The target is a DUF1858 domain-containing protein from Lactobacillaceae: MSQKVIDFEVPIHQLAQEYPDFVDIMYSIGFTKIKVPGMLNTVGKIINLKKGSKAMGIPQDKIAQAFEERGYELKNYDQ

The starting design is a 93-residue minibinder: NDEDEEFEELGLSSELARLFLRLAKEFVKEQRELGTSDEDLARYLADHVIFMAKFADLSKKQVRAIANHVVKLLKTERQKRLLRKEINDYINQ

Predicted starting complex, target first:
């Protein structure tokens, strides 16, 4: 049985590949640069949600809440 | 090499600077394969640099140094001016 897990320490690119709704959820909470063409294939391979949270000024608990509301479990989330 | 010394004098690790420049080259290549317009390419590349700057908490001097290298990936003076304008606007906020 596959469980939906958002790991805050893996590259954002990996999460976007694993979960079809990942990009739309991130966009909805203010990660608007995630939809800039090619950004996910370049920057998204080196940043994780912790680093993305810092870079965009979006609190990790806001990210966590958005995914928990959609049935995701969280991993390596420090709050 | 000379680029490594430049970046280290600004307090930017040469490994991180090389990664940022390599990612910018890959980004430009992908945009050209997608047929992105010259104006959009310059704007998207500036967004890429600005995101990296925020990601790594780069100083104004460090952002300008990265931008000066990245601008060389653009082919026209109009593109270069657009990128420089976007970077200057970011730095002067």
């Amino acid at each position: 049985m596959s469980q939906k897990v958002i790991d805050f320490e893996v590259p954002i690119h990996q999460l976007a590949q694993e979960y079809p709704d990942f990009v739309d959820i991130m966009y909805s909470i203010g990660f608007t640069k995630i939809k800039v063409p090619g950004m996910l294939n370049t920057v998204g391979k080196i940043i994780n949600l912790k680093k993305g949270s810092k870079a965009m000024g979006i609190p990790q608990d806001k990210i966590a809440q958005a995914f928990e509301e959609r049935g995701y479990e969280l991993k390596n989330y420090d709050q | 090499n000379d680029e490594d010394e430049e970046f280290e004098e600004l307090g930017l690790s040469s490994e991180l600077a090389r990664l940022f420049l390599r990612l910018a080259k890959e980004f430009v290549k992908e945009q050209r394969e997608l047929g992105t317009s010259d104006e959009d390419l310059a704007r998207y590349l500036a967004d890429h640099v600005i995101f990296m700057a925020k990601f790594a908490d780069l100083s104004k001097k460090q952002v300008r140094a990265i931008a000066n290298h990245v601008v060389k990936l653009l082919k026209t003076e109009r593109q270069k001016r657009l990128l420089r304008k976007e970077i200057n606007d970011y730095i002067n906020q």

The site combines a largely nonpolar patch of the target, including P37, G38, M39, T42, V43 and I46, with lysines such as K33, K45 and K51. The binder meets it with helices 2 and 3. Every structure and binding effect here is a computed, presumably reasonable guess rather than a measurement. Each round mutates the best binder so far, the template, and is compared with it.

We begin with K to R at position 54 and A to E at position 56. The lysine rests on target A55, while the alanine has no steady contact. The result is a far better predicted binder and becomes the template. R54 still meets target A55, E56 grazes target I46, and binder H48 gains a hydrogen bond to the backbone of target P37. That bond may help, but we cannot credit either mutation alone.

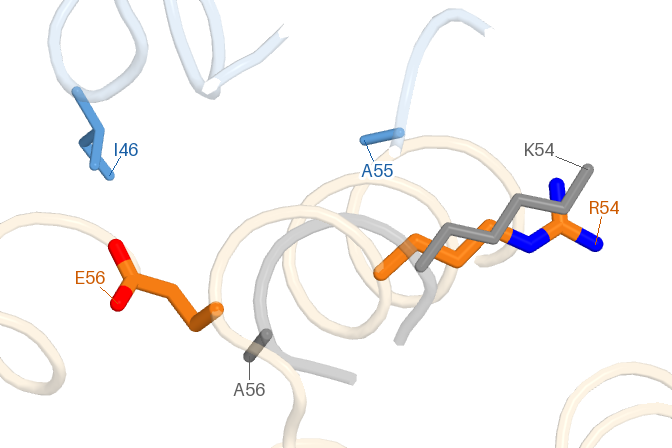
K54R and A56E near target I46 and A55, with old side chains gray, new ones orange and target residues blue. These views use one predicted model apiece and draw its polar contacts as dashes; the description keeps to bonds found in a majority of the models.

Round two changes D to E at position 47, H to F at 48 and F to W at 55. D47 forms a salt bridge with target K33, H48 hydrogen-bonds to target P37, M39 and T42, and F55 lies against target I47, K51 and G52. This design ranks far worse. No reliable pose emerges, though phenylalanine's inability to make the histidine's bonds is one plausible cause.

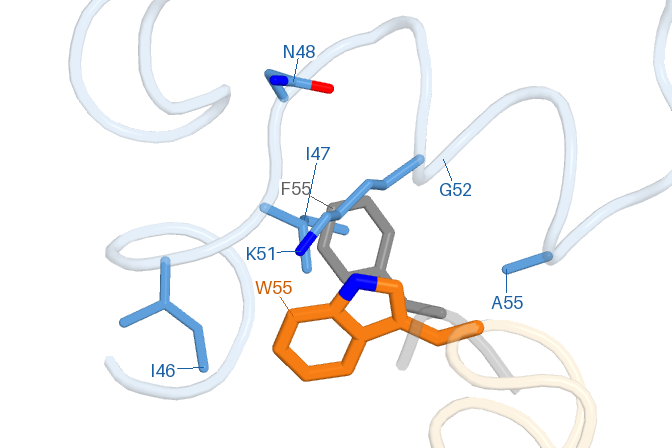
F55W beside target I47, K51 and G52.

Next come Y to N at position 44, H to F at 48 and F to I at 51. Y44 leans on target P37, H48 makes its hydrogen bonds, and F51 spreads across target F31, M39, V43, I47, A55 and M56. The predicted effect is negative. On the target, N44 meets V36, F48 meets V43, and I51 meets K33 and M39. The missing hydrogen bonds may again matter.

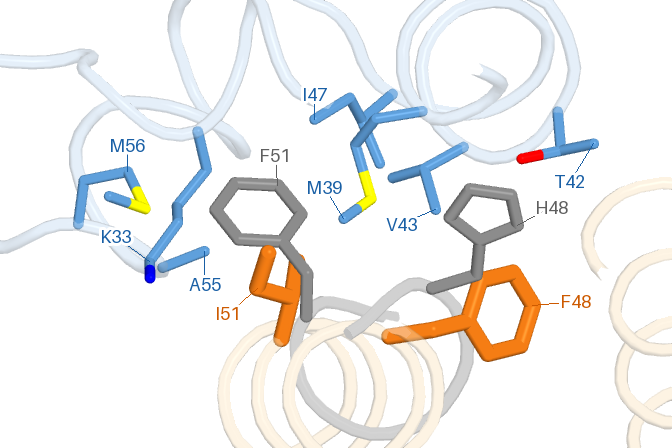
F51I and H48F with target M39, T42 and V43.

Round four tries L to R at position 23, where leucine nestles against target T42 and K45. It is a far poorer predicted binder, with no dependable pose. A positive charge probably suits this nonpolar contact badly, especially beside a lysine.

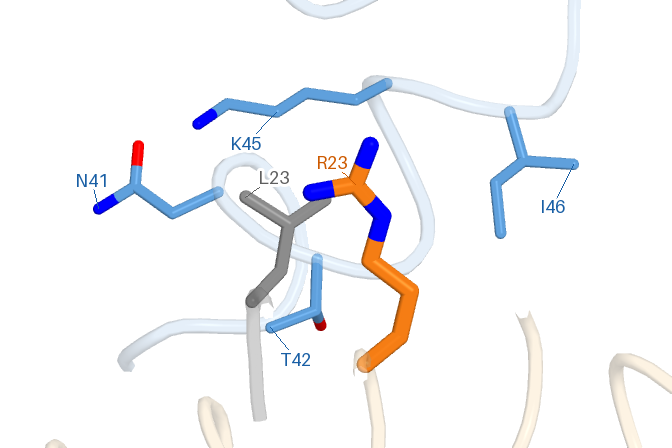
L23R near target T42, K45 and I46.

Now take A to F at position 24, Y to V at 44 and F to L at 51. A24 brushes target T42, Y44 contacts target P37, and F51 has its broad footprint. The combination ranks far worse. F24 presses on target T42, V44 hardly reaches target P37, and L51 touches target K33 and M39. Binder D47 also loses its salt bridge, so several causes are possible.

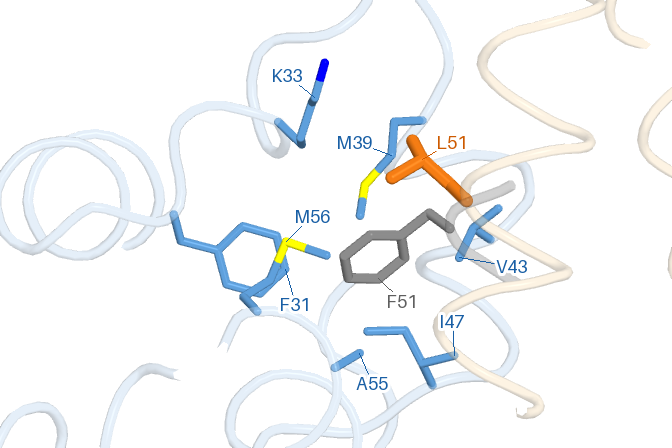
F51L among target F31, K33, M39 and V43.

Round six is E to A at position 15, which has no steady target contact. The predicted effect is strongly negative. A15 makes none either, and although binder F51 loses target F31, the contacts do not explain so large a drop.

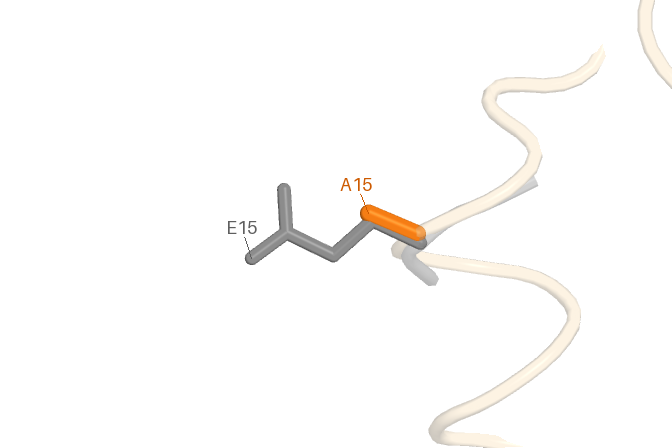
E15A, with the old binder laid onto the new pose and no target residue close enough to draw.

We turn to L to R at position 16 and Y to N at 44, residues that rest on target I46 and P37, respectively. Together they give a much poorer predicted binder. R16 loses steady contact, N44 only skims target V36, and binder H48 loses its bond to target P37. Giving up two nonpolar contacts is a likely cost.

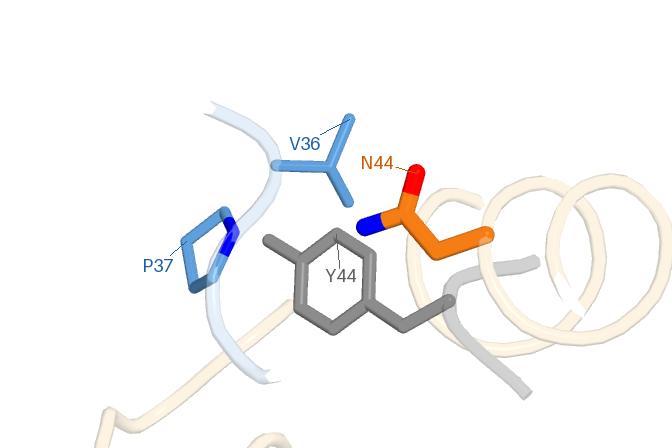
Y44N near target V36 and P37.

Round eight pairs F to Y at position 27 with F to L at 55. F27 covers target P37 and G38, and F55 meets target I47, K51 and G52. The pair ranks far worse. Without a trustworthy pose, we cannot tell which mutation is responsible.

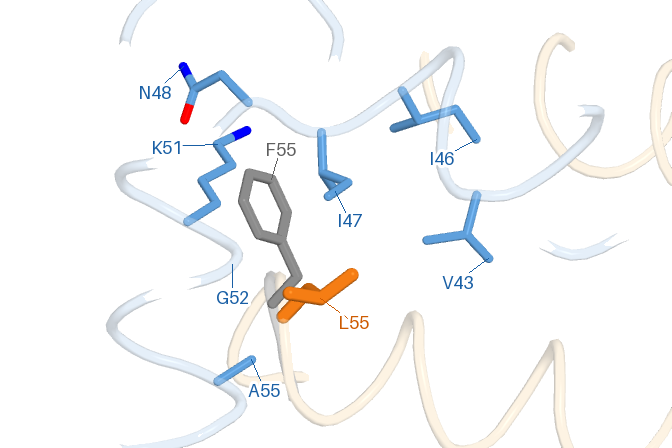
F55L with target I47, K51 and G52.

Then comes F to G at position 55, removing the ring that lies on target I47, K51 and G52. This one ranks better and becomes the template. G55 only grazes target K51, K54 and A55, but binder E56 now reaches target K51, and binder F51 reaches target K33. Removing bulk may let these neighbors settle against the target.

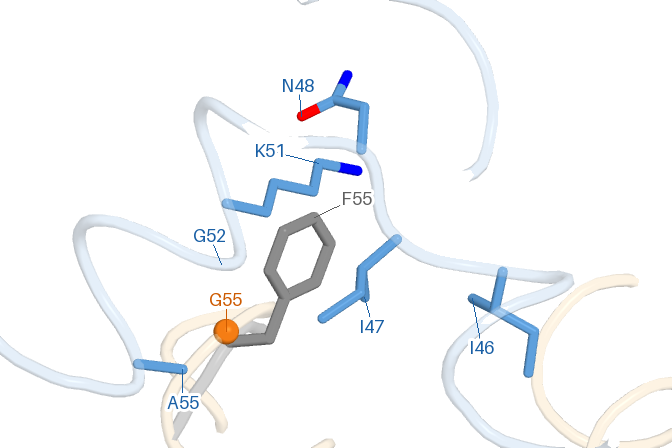
G55 in place of F55, near target I47, K51 and A55.

Round ten combines L to R at position 23 with Y to N at 44. The leucine contacts target T42 and K45, the tyrosine target P37. The predicted effect is large and negative. R23 lies on target T42, K45 and I46, while N44 has no steady partner. Repulsion between R23 and the target lysine could contribute.

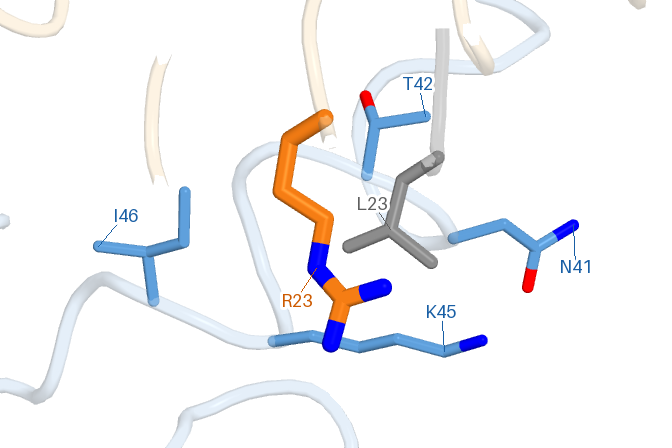
L23R alongside target T42 and K45.

Next are L to V at position 10, R to K at 22 and E to A at 30, none in steady contact with the template's target. We get a far poorer predicted binder. The replacements make no steady contact either, yet binder L16, F20 and L23 lose contacts. The effect is presumably indirect, and its cause is unclear.

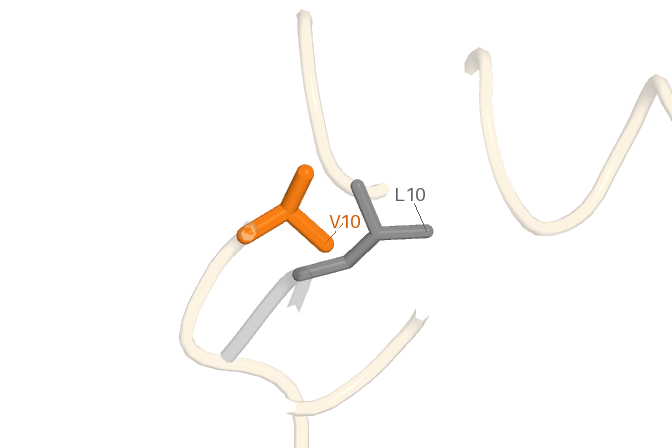
L10V, with no target residue close enough to draw.

Round twelve brings L to R at position 23, which sits on target T42 and K45, and H to F at 48, which hydrogen-bonds to target P37 and T42. The design ranks much worse. R23 touches target T42 and I46, and F48 touches target V43. A charge on nonpolar surface and lost hydrogen bonds may both count against it.

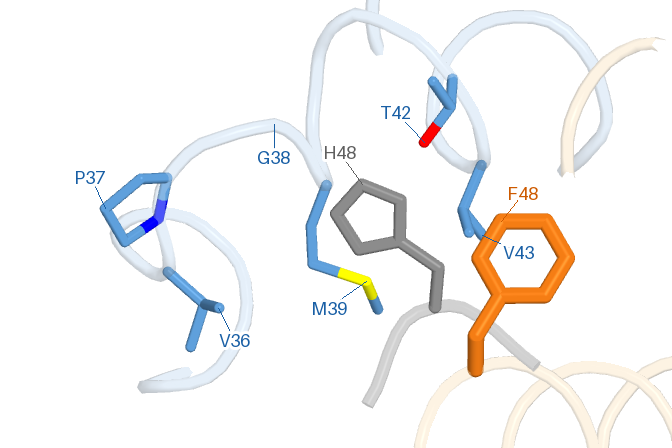
H48F near target P37, T42 and V43.

Consider now L to R at position 23, F to I at 51 and E to P at 77. L23 meets target T42 and K45, F51 spans the target from K33 to M56, and E77, in helix 5, has no steady contact. The predicted effect is strongly negative. R23 comes close to target K45, I51 covers target K33, M39 and V43, and P77 stays out of contact. The arginine is a suspect, though proline can also disturb a helix.

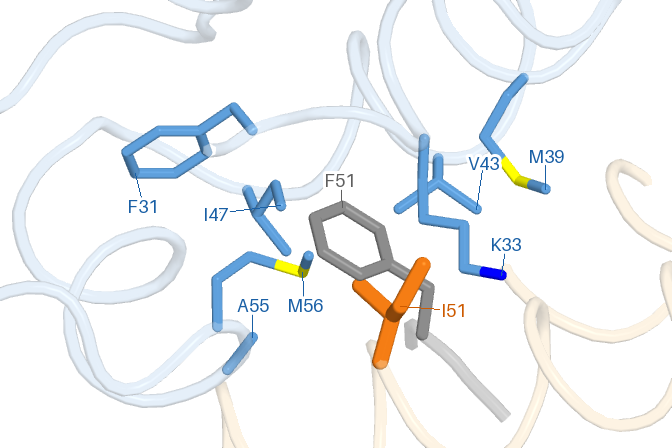
F51I with target K33, M39, V43 and M56.

Round fourteen makes F to Y at position 20, which touches target V43 and I46, and L to R at 23, next to target T42 and K45. This is a much poorer predicted binder. Y20 keeps only target I46, and R23 again approaches the like charge of target K45. Since the arginine alone ranked far worse, we learn little about the tyrosine.

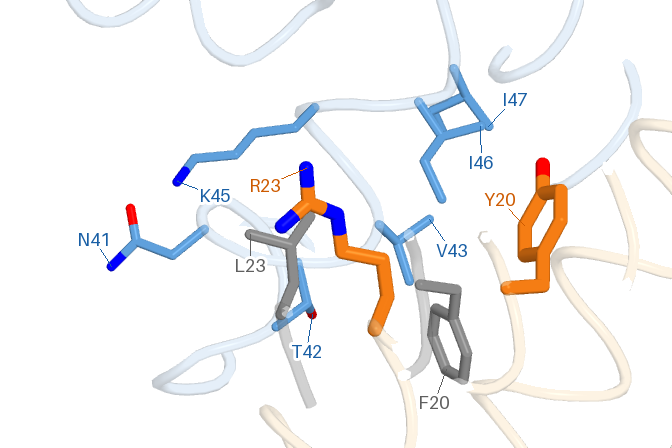
L23R and F20Y near target V43, K45 and I46.

We move to F to I at position 51, M to I at 52 and I to V at 66. F51 makes its wide contact, M52 touches target V43, and I66, in helix 4, has no steady partner. The predicted effect is positive, and this becomes the template. I51 narrows to target K33 and M39, I52 covers target V43 and I46, and V66 remains out of contact. The branched I52 may suit that nonpolar pair, but no mutation is isolated. Earlier designs with I51 may have suffered from their other mutations.

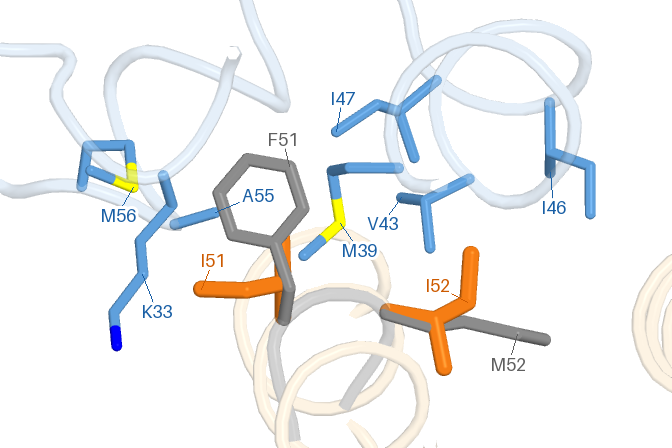
F51I and M52I with target K33, M39, V43 and I46.

Round sixteen tests H to F at position 48 alone. The histidine lies over target G38 and M39 and hydrogen-bonds to target T42 and the P37 backbone. It ranks far worse. F48 rests on target T42 and V43 without those bonds, suggesting that a ring needs polar atoms to serve here.

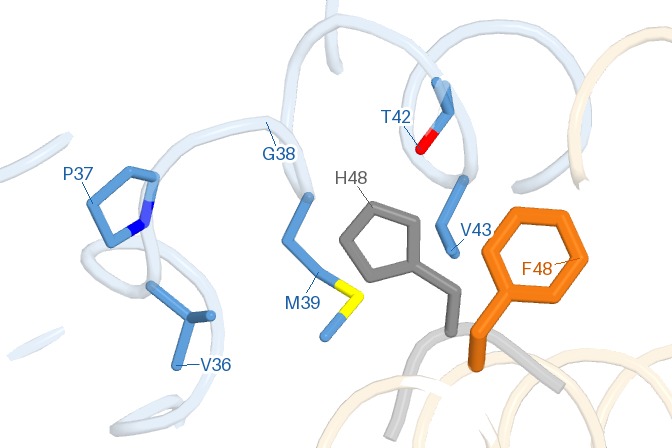
H48F beside target P37, G38, T42 and V43.

Next is Y to F at position 44, removing the hydroxyl from the ring on target P37. The predicted effect is large and negative. F44 shifts to target V36, while binder F27 and H48 lose their hold on target P37. Tyrosine may help position the binder around the proline, although its hydroxyl shows no direct bond to the target.

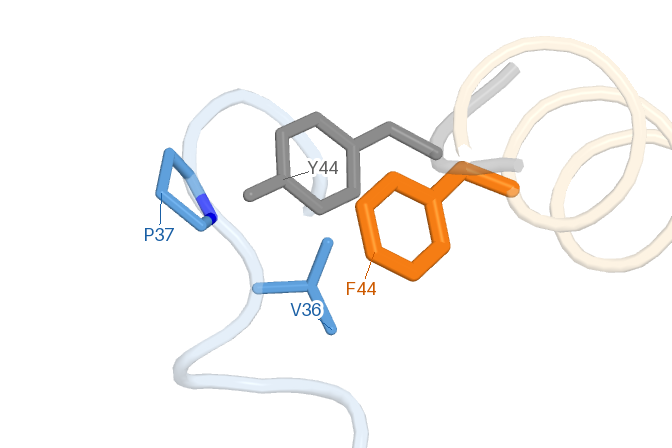
Y44F with target V36 and P37.

Round eighteen changes H to V at position 48, which bonds to target P37 and T42, and G to Y at 55, which skims target K51, K54 and A55. The outcome is a far poorer predicted binder. V48 meets target M39 and V43 without hydrogen bonds, and Y55 covers target I47, K51, G52 and A55. Lost bonds and restored bulk could both hurt.

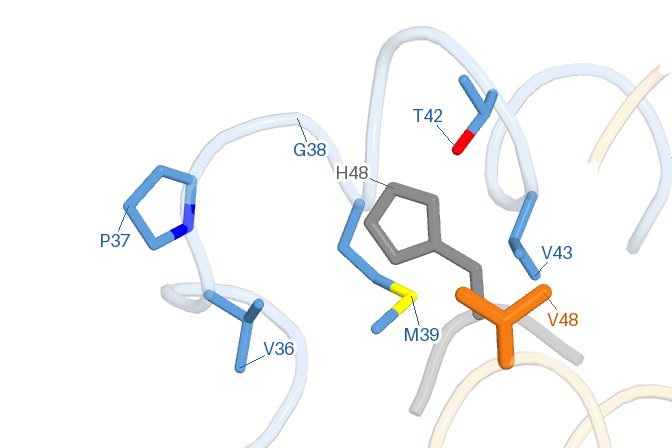
H48V near target M39, T42 and V43.

Now come L to M at position 16, which rests on target I46, and H to L at 48, with its bonds to target P37 and T42. This pair ranks far worse. M16 loses steady contact and L48 touches only target V43. Once more, nonpolar packing seems a poor substitute for histidine's bonds.

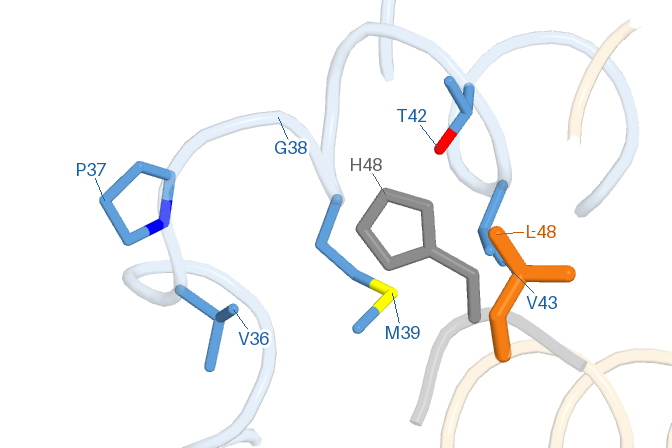
H48L beside target P37, T42 and V43.

The best design overall comes from round fifteen and carries I51, I52, R54, G55, E56 and V66. It ranks far better than the start and has a confidently predicted interface: NDEDEEFEELGLSSELARLFLRLAKEFVKEQRELGTSDEDLARYLADHVIIIARGEDLSKKQVRAVANHVVKLLKTERQKRLLRKEINDYINQ

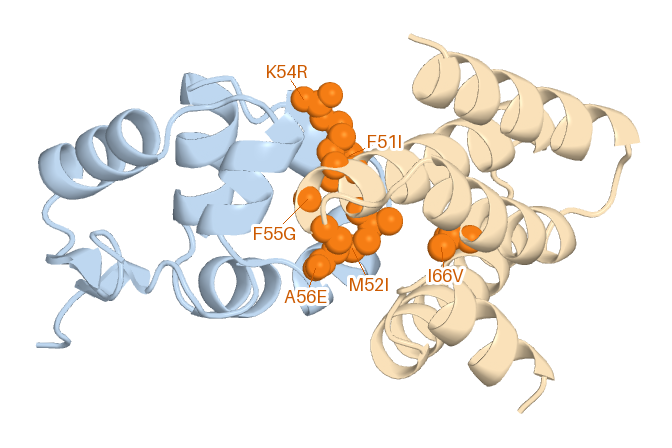
The final complex, with the target pale blue, the binder pale orange and side chains that differ from the start as orange spheres.

So what does this target want? The predictions favor histidine at binder position 48, bonding to target T42 and the P37 backbone, and tyrosine at 44 against that proline. Around them they favor nonpolar packing: binder L16, L19, F20 and I52 on target I46, binder L23 on target T42, and binder F27 over target P37 and G38. Binder D47 and E56 form salt bridges with target K33 and K51 in the final model, though neither is tested alone. Position 51 can hold phenylalanine or isoleucine, and position 55 does better with glycine than phenylalanine.

The predictions argue against arginine at 23, nonpolar replacements at 48 and even phenylalanine at 44. They also favor keeping binder E15, a reminder that a residue without target contacts is not necessarily free to change.